Target, an acyl-CoA thioester hydrolase from the FCB group of bacteria: MIKHIYKIRVRYSDTDQMRFVYHAKFFEYFEWARTELLRDYGLPYSEIERMGYLIPVLEAFARFKKPAYYDDLLRIETFMKEIPNLKFRLEYEVYRDVDDELVAEGYTEHVFLDAKTYKPVKPPEVFMNFVIENFKSCKNKRC

Starting binder, an antibody Fv: VH: QVQLTESGPGLVAPSQSLSITCTVSGFSLTKAAVHWVRQPPGKGLEWLVVIKADGEKYYNSALKSRLSISKDNSKSQVFLKMNSLQTDDTAMYYCARLGSDSYWGQGTTLTVSS VL: DIELTQSPATLSVTPGDSVSLSCRASQSISIKLHWYQQKSHESPRLLIKYANILMSGIPSRFSGSGSGTDFTLSINSVETEDFGMYFCQQAYTLPMTFGGGTKLEIK

This is the structural model for those sequences.
């Protein structure tokens, strides 16, 4: 599987001073983590788009376990557990970094579209090569 | 149901090493940090060390040179070692989860005496 | 490491009195301050998390306030079951740290 870690600090705009993170913000956190995963593997969204592809979200899901508060450092662990065929799926686990408390979990599913026809296509060969090259046996239960 | 249970030697001579085991249930060590905290008789709580879910470790700065921590995720066990014991290391030793909910073992007493 | 200074070290009171316990941090810890109660021969019990959120099952006479560096635990009308030790703990960063404690004792 592929595993990626990204950290984000909860801001006032994600909450108010006396309340926790609004639940819809977690989909923004998933997007940020996914964007940084793709960037770290050399395929930022801008490069994929330059190659003539779009990557819409087909489905998004979140389950909320515990509140996150202003100024929490959130650790987002993003997983690709299966080598893609047509669709690819990312799974997310959001922890409070200081105590490892699971705050939220979820997934997103994606497909590549041809940017001209808007029809689904197989993932680009360069994307699949990066996935296969980095897809490795997990040494512990978290990978 | 989250549980933590400490087991240790009880009595140890000065200059020896301590080895204490924390056995956990109701959660995975791959998804939670486990902390060690001690309390000398009649005194306050002293945080010692944590092993995080990913195996990253953080130490009380004053004790870092004498402490080590490890875990076995498959056995649900966390291991604390402390070297060069002195009589002032006599304390109750707890393992705990210290998050938005708090879970503590019942503790195990260590006495360092000749 | 972030130091937490609790004051006073001891409070001697009569049941029915109202008291305030102070915890001061050596640097800002936002709202990331927890309060524990420890009775004789027991493990610590979490009373209040994140400065002011009362844990389930804790009587409403307990309350917490503060942010940044200065925090207060208040007990309105102390009952005989409240005597014991009280510790603050910061959960802002690692290494985590505890205050030295305040002993609440009967006068």
């Amino acid at each position: 599987m592929i595993k990626h870690i990204y950290k984000i600090r909860v801001r006032y705009s994600d909450t108010d001073q006396m309340r926790f993170v609004y639940h819809a913000k977690f989909f923004e956190y998933f997007e940020w983590a996914r964007t940084e995963l793709l960037r770290d593997y050399g395929l930022p969204y801008s490069e994929i788009e330059r190659m003539g592809y779009l990557i819409p979200v087909l489905e998004a899901f979140a389950r909320f376990k515990k509140p996150a508060y202003y100024d929490d450092l959130l650790r987002i662990e993003t997983f690709m557990k299966e080598i893609p065929n047509l669709k690819f799926r990312l799974e997310y686990e959001v922890y409070r970094d200081v105590d490892d408390e699971l705050v939220a979990e979820g997934y997103t599913e994606h497909v590549f579209l041809d940017a001209k026809t808007y029809k689904p296509v197989k993932p680009p060969e360069v994307f699949m090569n990066f996935v296969i090259e980095n897809f490795k046996s997990c040494k512990n239960k978290r990978c | 149901q989250v549980q933590l249970t400490e087991s240790g030697p009880g009595l140890v001579a000065p200059s020896q090493s301590l080895s204490i085991t924390c056995t956990v249930s109701g959660f995975s060590l791959t998804k939670a940090a486990v902390h060690w905290v001690r309390q000398p008789p009649g005194k306050g709580l002293e945080w010692l060390v944590v092993i995080k879910a990913d195996g990253e470790k953080y130490y009380n700065s004053a004790l870092k040179s004498r402490l080590s921590i490890s875990k076995d995720n498959s056995k649900s066990q966390v291991f604390l070692k402390m070297n060069s014991l002195q009589t002032d290391d006599t304390a109750m030793y707890y393992c705990a989860r210290l998050g938005s909910d708090s879970y503590w073992g019942q503790g195990t007493t260590l006495t360092v005496s000749s | 490491d972030i130091e937490l200074t609790q004051s006073p070290a001891t409070l001697s009171v009569t049941p029915g009195d109202s008291v305030s316990l102070s915890c001061r941090a050596s640097q800002s810890i936002s709202i990331k301050l927890h309060w524990y109660q420890q009775k004789s021969h027991e493990s610590p019990r979490l009373l209040i998390k994140y400065a002011n959120i009362l844990m389930s099952g804790i009587p409403s006479r307990f309350s917490g306030s503060g942010s940044g560096t200065d925090f207060t635990l208040s007990i309105n009308s102390v009952e005989t079951e409240d005597f014991g030790m009280y510790f603050c703990q910061q959960a802002y960063t690692l290494p985590m740290t505890f205050g030295g404690g305040t002993k609440l004792e009967i006068k």

The site centers on two acidic stretches of the target, Tyr69 to Asp72 and Arg96 to Glu101. In the starting design, the light chain (LC) covers the first stretch along with Arg96 and Val98, while the heavy chain (HC) meets Asp97, Asp100 and Glu101 and forms salt bridges to Lys66 and Glu93.

Binder residues are marked HC or LC, and unmarked residues belong to the target. Numbering runs sequentially along each chain and follows no antibody scheme. All structures and outcomes here are computed predictions, and none has been tested by experiment. Each trial is built on and compared with the incumbent, the best design so far.

Trial 1, LC Ser30→Thr, likely favors complex formation. The serine, in CDR-L1, only grazes Tyr70 and Asp71, whereas threonine rests against Tyr70. Elsewhere, LC Tyr92 gains a hydrogen bond to Asp71 and HC Ala53 loses its packing against Asp100. The added methyl group plausibly gives the target's tyrosine more surface to lean on while preserving a hydroxyl. The mutation is carried forward.

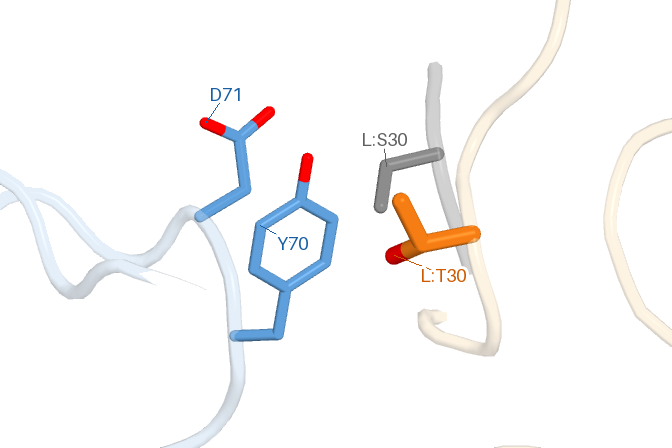
LC Ser30→Thr beside Tyr70 and Asp71, with the old side chain in gray, the new one in orange and target residues in blue. These views use one predicted model apiece and draw its polar contacts as dashes; a bond that most other predictions lack is treated as absent in the text.

In trial 2, modeling suggests that with LC Tyr92→Gln the binder roughly retains its affinity. This CDR-L3 tyrosine hydrogen-bonds to Asp71, and glutamine does the same, so an amide seems able to stand in for the phenol. The incumbent stays.

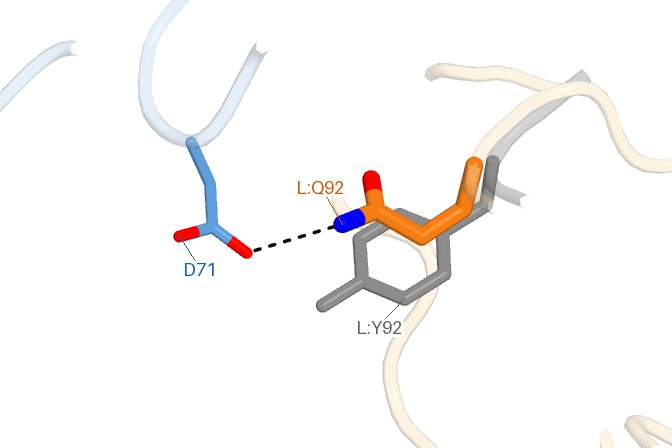
LC Tyr92→Gln beside Asp71.

Trial 3, HC Leu98→Phe, basically pushes predicted binding nowhere. Either side chain at this CDR-H3 position makes only marginal contact with Asp99. HC Ala53 regains its packing against Asp100, but the salt bridge from HC Asp101 to Lys66 and the hydrogen bond from LC Tyr50 to Arg96 disappear. The larger ring apparently reshuffles contacts without adding any of its own, and it is not kept.

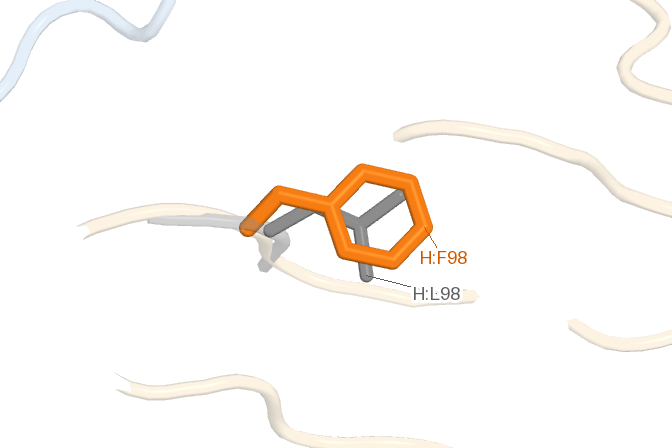
HC Leu98→Phe, with no target residue near enough to be drawn.

Relative to the incumbent, HC Lys31→Val in trial 4 leaves the modeled association about the same. The CDR-H1 lysine forms a salt bridge with Glu93, while valine merely brushes Asp100. That ion pair seems to contribute little, as is common when water competes for the charges. The lysine remains.

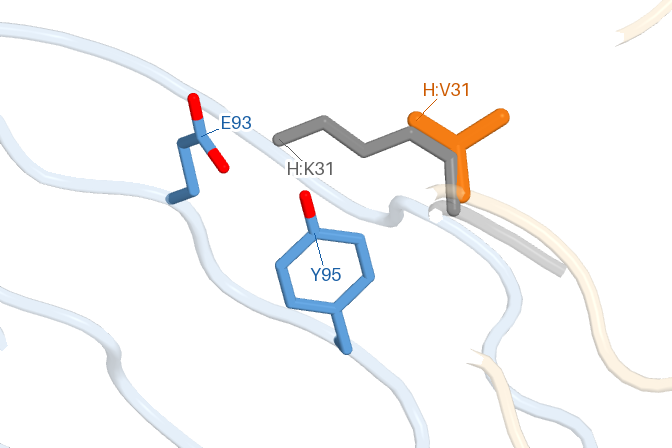
HC Lys31→Val with Glu93 and Tyr95.

For LC Lys32→His, in trial 5, predicted binding is higher. The CDR-L1 lysine forms a salt bridge with Asp72 and hydrogen-bonds to the backbone of Tyr70. Histidine instead lies against Asp71 and hydrogen-bonds to Asp72. Around it, LC Thr30 settles against Asp71 and the backbone of LC Tyr50 gains a hydrogen bond to Arg19. A compact, mostly neutral ring may let the neighboring loops sit closer, outweighing the lost charge pair. This design becomes the incumbent.

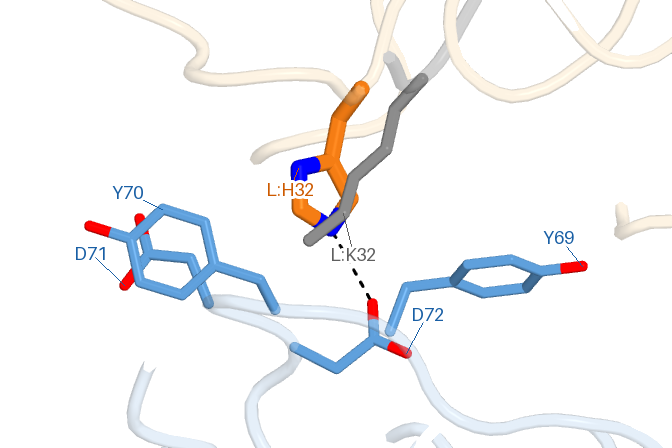
LC Lys32→His with Tyr69, Tyr70, Asp71 and Asp72.

Taken on its own, HC Ala33→Tyr in trial 6 appears to disfavor binding in the model. The CDR-H1 alanine sits against Asp100. Tyrosine spreads across Val98, Asp99 and Asp100 and hydrogen-bonds to the backbone of Asp97, and LC Met96 gains packing with Val98. However, HC Lys52 loses its salt bridge to Asp97 and its hydrogen bond to that residue's backbone, although it also escapes the like charge of Arg75. The bulky ring probably displaces a lysine worth more than the added surface. Alanine stays.

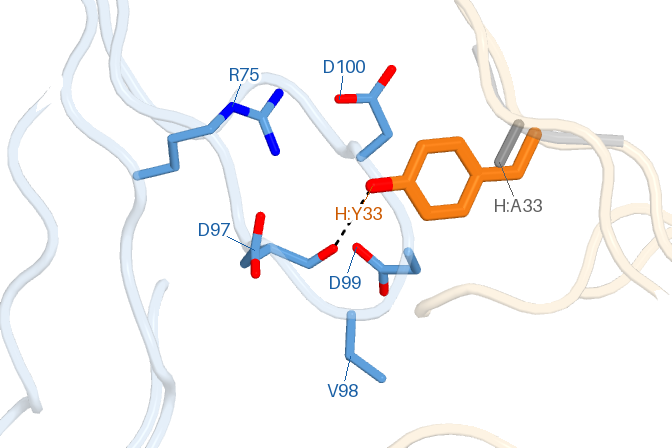
HC Ala33→Tyr with Arg75 and the stretch from Asp97 to Asp100.

Trial 7, LC Leu94→Glu, likely disfavors complex formation. Both side chains reach Val98 from CDR-L3. With glutamate, LC Met96 closes in on Val98 and Asp99, but HC Lys52 loses its salt bridge to Asp97 and LC Tyr92 no longer lies against Asp71. A carboxylate is presumably a poor partner for a valine flanked by aspartates, where leucine offers nonpolar contact without repulsion. The mutation is dropped.

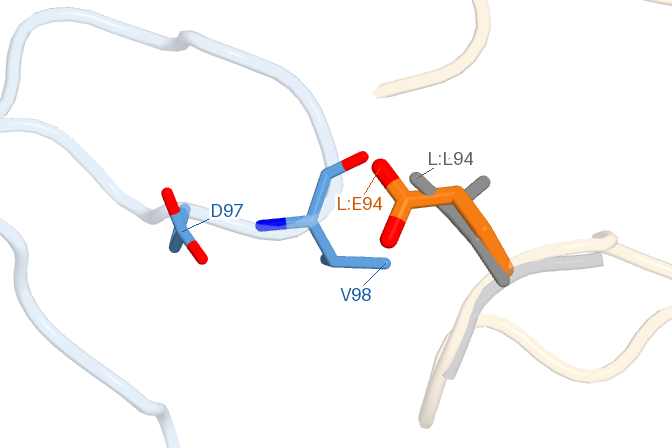
LC Leu94→Glu beside Asp97 and Val98.

In trial 8, modeling suggests that with LC Tyr50→Val the binder loses affinity. This CDR-L2 tyrosine rests against Tyr69, hydrogen-bonds to Arg96 and bonds to Arg19 through its backbone. Valine keeps only the contact with Tyr69. Nonpolar bulk alone seems insufficient here, since valine has neither the reach nor the hydroxyl to engage Arg96. The incumbent holds.

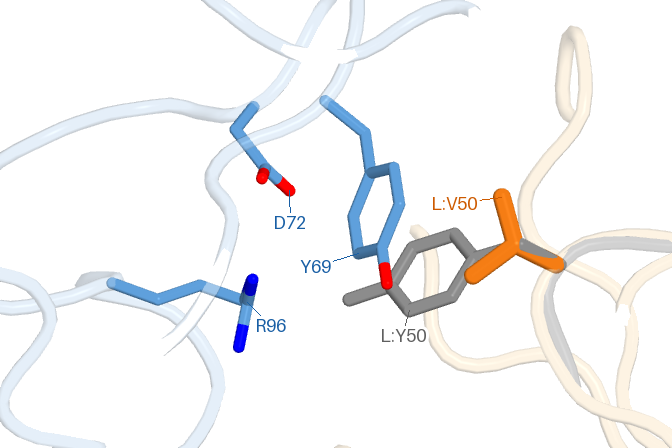
LC Tyr50→Val with Tyr69, Asp72 and Arg96.

Trial 9, LC Tyr50→Ser, pushes predicted binding sharply downward. The bonds to Arg96 and Arg19 go again, and this time the contact with Tyr69 nearly vanishes too. New packing between HC Ser100 and Glu101 does not compensate. Read alongside valine, serine suggests that covering Tyr69 matters in itself, and that a hydroxyl on so short a side chain cannot replace the tyrosine's. The mutation is discarded.

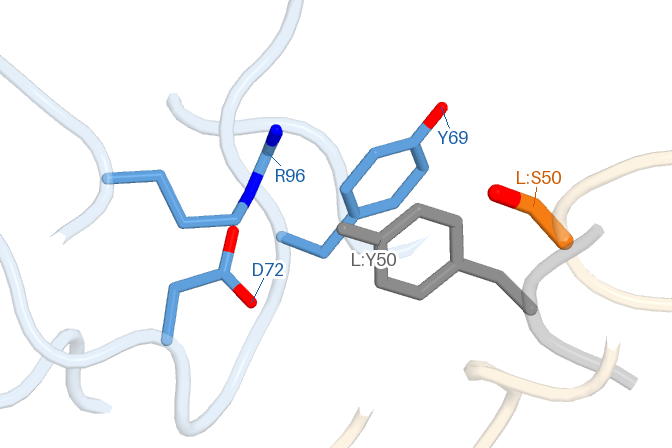
LC Tyr50→Ser with Tyr69, Asp72 and Arg96.

Relative to the incumbent, LC Tyr92→Ile in trial 10 does not appreciably alter the computed association. Tyrosine both lies against Asp71 and hydrogen-bonds to it, and isoleucine keeps just the packing. The hydrogen bonds from LC His32 to Asp72 and from the LC Tyr50 backbone to Arg19 also lapse, which suggests that these bonds are dispensable. Tyrosine is retained.

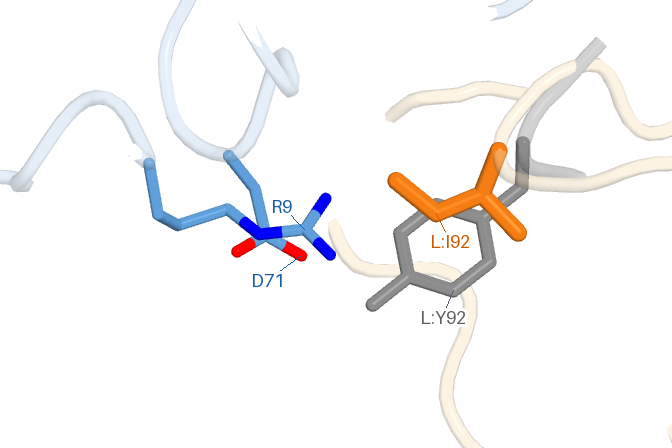
LC Tyr92→Ile with Arg9 and Asp71.

For LC His32→Arg, in trial 11, predicted binding is far lower. Where histidine touches Asp71 and hydrogen-bonds to Asp72, arginine lies along both, forms a salt bridge with Asp72 and bonds to the backbones of Tyr69 and Tyr70. Meanwhile, LC Thr30 loses its packing against Tyr70 and Asp71, and the LC Tyr50 backbone loses its bond to Arg19. Since lysine also fares worse than histidine, a long cation may satisfy the local charge while holding its neighbors off the target. Histidine stays.

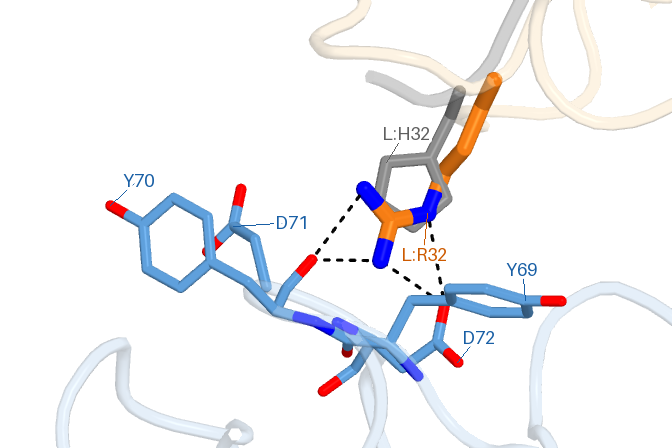
LC His32→Arg with Tyr69, Tyr70, Asp71 and Asp72.

Taken as a pair, LC Asn52→Glu + LC Ala91→Ser in trial 12 appears binding-neutral in the model. In CDR-L2, the asparagine's hydrogen bond to Arg19 gives way to a salt bridge and packing from glutamate. In CDR-L3, alanine and serine alike only skim Val98. The cost of desolvating the new ion pair may cancel its attraction, though neither mutation is tested alone. Neither is kept.

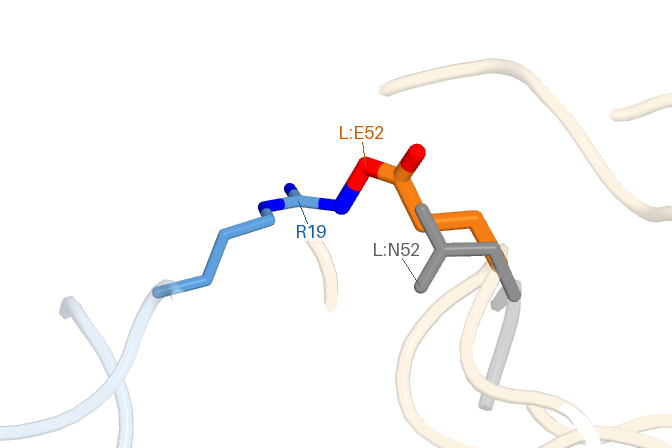
LC Asn52→Glu beside Arg19.

Trial 13, LC Tyr50→Asn + LC Asn52→His, likely disfavors complex formation by a wide margin. In the incumbent, these CDR-L2 residues between them engage Tyr69, Arg96 and Arg19. The mutant cannot be placed reliably on the target, so there are no new contacts to interpret. The result is consistent with the other replacements of LC Tyr50, but the histidine's share is unknown. The incumbent is unchanged.

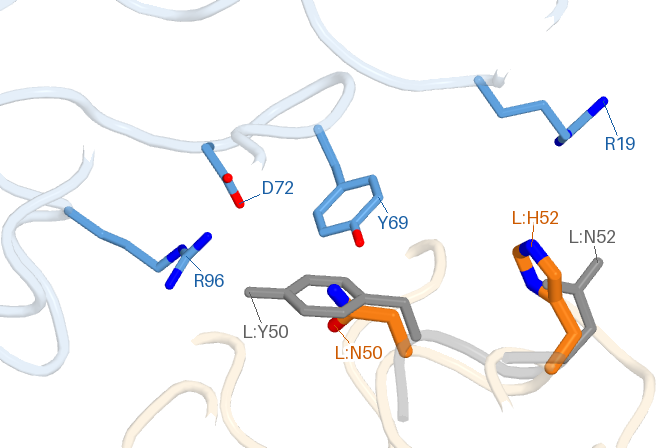
LC Tyr50→Asn + LC Asn52→His with Arg19, Tyr69, Asp72 and Arg96.

In trial 14, modeling suggests that with LC Tyr92→Thr + LC Met96→Gly the binder keeps about the same affinity. Threonine gives up the tyrosine's hydrogen bond and packing with Asp71 and only grazes Val98. The methionine, also in CDR-L3, lightly touches Val98 and Asp99, whereas glycine makes no consistent contact. HC Ala33 also loses its packing against Asp100. The contacts do not explain why these losses cost so little. The pair is not carried forward.

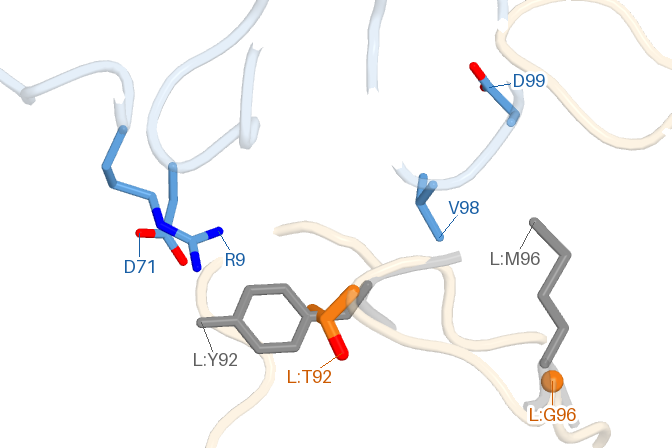
LC Tyr92→Thr + LC Met96→Gly with Arg9, Asp71, Val98 and Asp99.

Relative to the incumbent, HC Ala53→Lys + HC Gly99→Gln in trial 15 strengthens the predicted association. In CDR-H2, lysine preserves the alanine's backbone hydrogen bond to Asp100, lies against Tyr95 and Asp100 and forms a salt bridge with Glu77, though it comes near the like charge of Arg75. In CDR-H3, glycine scarcely reaches Asp99 and Glu101, while glutamine fits against both and hydrogen-bonds to the backbone of Asp99. HC Asp54 also gains a salt bridge to Lys3 while approaching the similarly charged Glu77, and LC Met96 settles against Val98. Both longer side chains plausibly fill unused space, but their contributions cannot be separated. Both are kept.

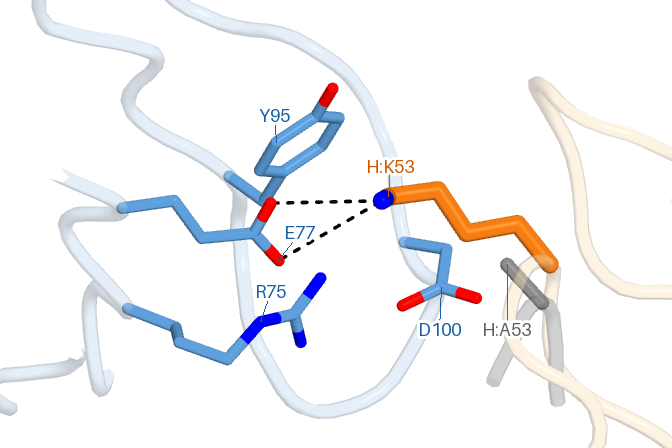
HC Ala53→Lys with Arg75, Glu77, Tyr95 and Asp100.

The best design overall is that of trial 15, carrying LC Ser30→Thr + LC Lys32→His + HC Ala53→Lys + HC Gly99→Gln. It is predicted to bind far better than the starting design, and its interface is modeled with confidence.

Final binder: VH: QVQLTESGPGLVAPSQSLSITCTVSGFSLTKAAVHWVRQPPGKGLEWLVVIKKDGEKYYNSALKSRLSISKDNSKSQVFLKMNSLQTDDTAMYYCARLQSDSYWGQGTTLTVSS VL: DIELTQSPATLSVTPGDSVSLSCRASQSITIHLHWYQQKSHESPRLLIKYANILMSGIPSRFSGSGSGTDFTLSINSVETEDFGMYFCQQAYTLPMTFGGGTKLEIK

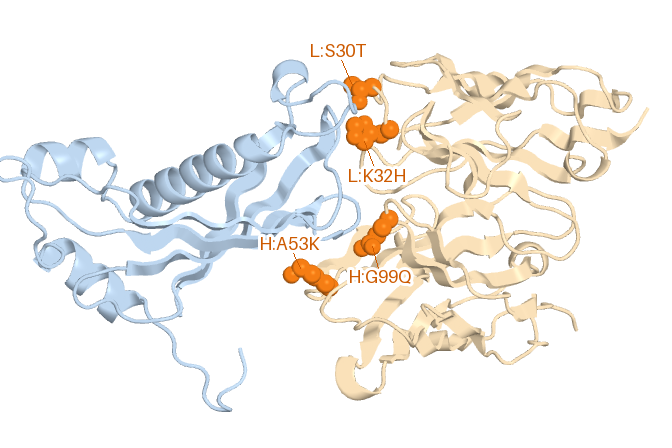
The whole final complex, with the target in pale blue, the binder in pale orange and the side chains that differ from the start as orange spheres.

Around Tyr69 to Asp72, the predictions favor close fit over added charge. They call for tyrosine at LC position 50, spanning Tyr69 and Arg96, a compact histidine at LC 32 beside Asp71 and Asp72, and threonine at LC 30 against Tyr70. Along Asp97 to Glu101, they favor a nonpolar leucine at LC 94 over Val98 and a small residue at HC 33 that leaves HC Lys52 paired with Asp97 and Asp100. Long polar side chains help at HC 53 and HC 99, with lysine and glutamine supported only as a pair. LC 92 tolerates varied side chains, and the substitutions tried at HC 31 and HC 98 make little difference. The predictions argue against shrinking LC Tyr50, placing a long cation at LC 32, putting an acid at LC 94 or crowding HC 33 with a large ring, even where the new side chain makes more contacts of its own.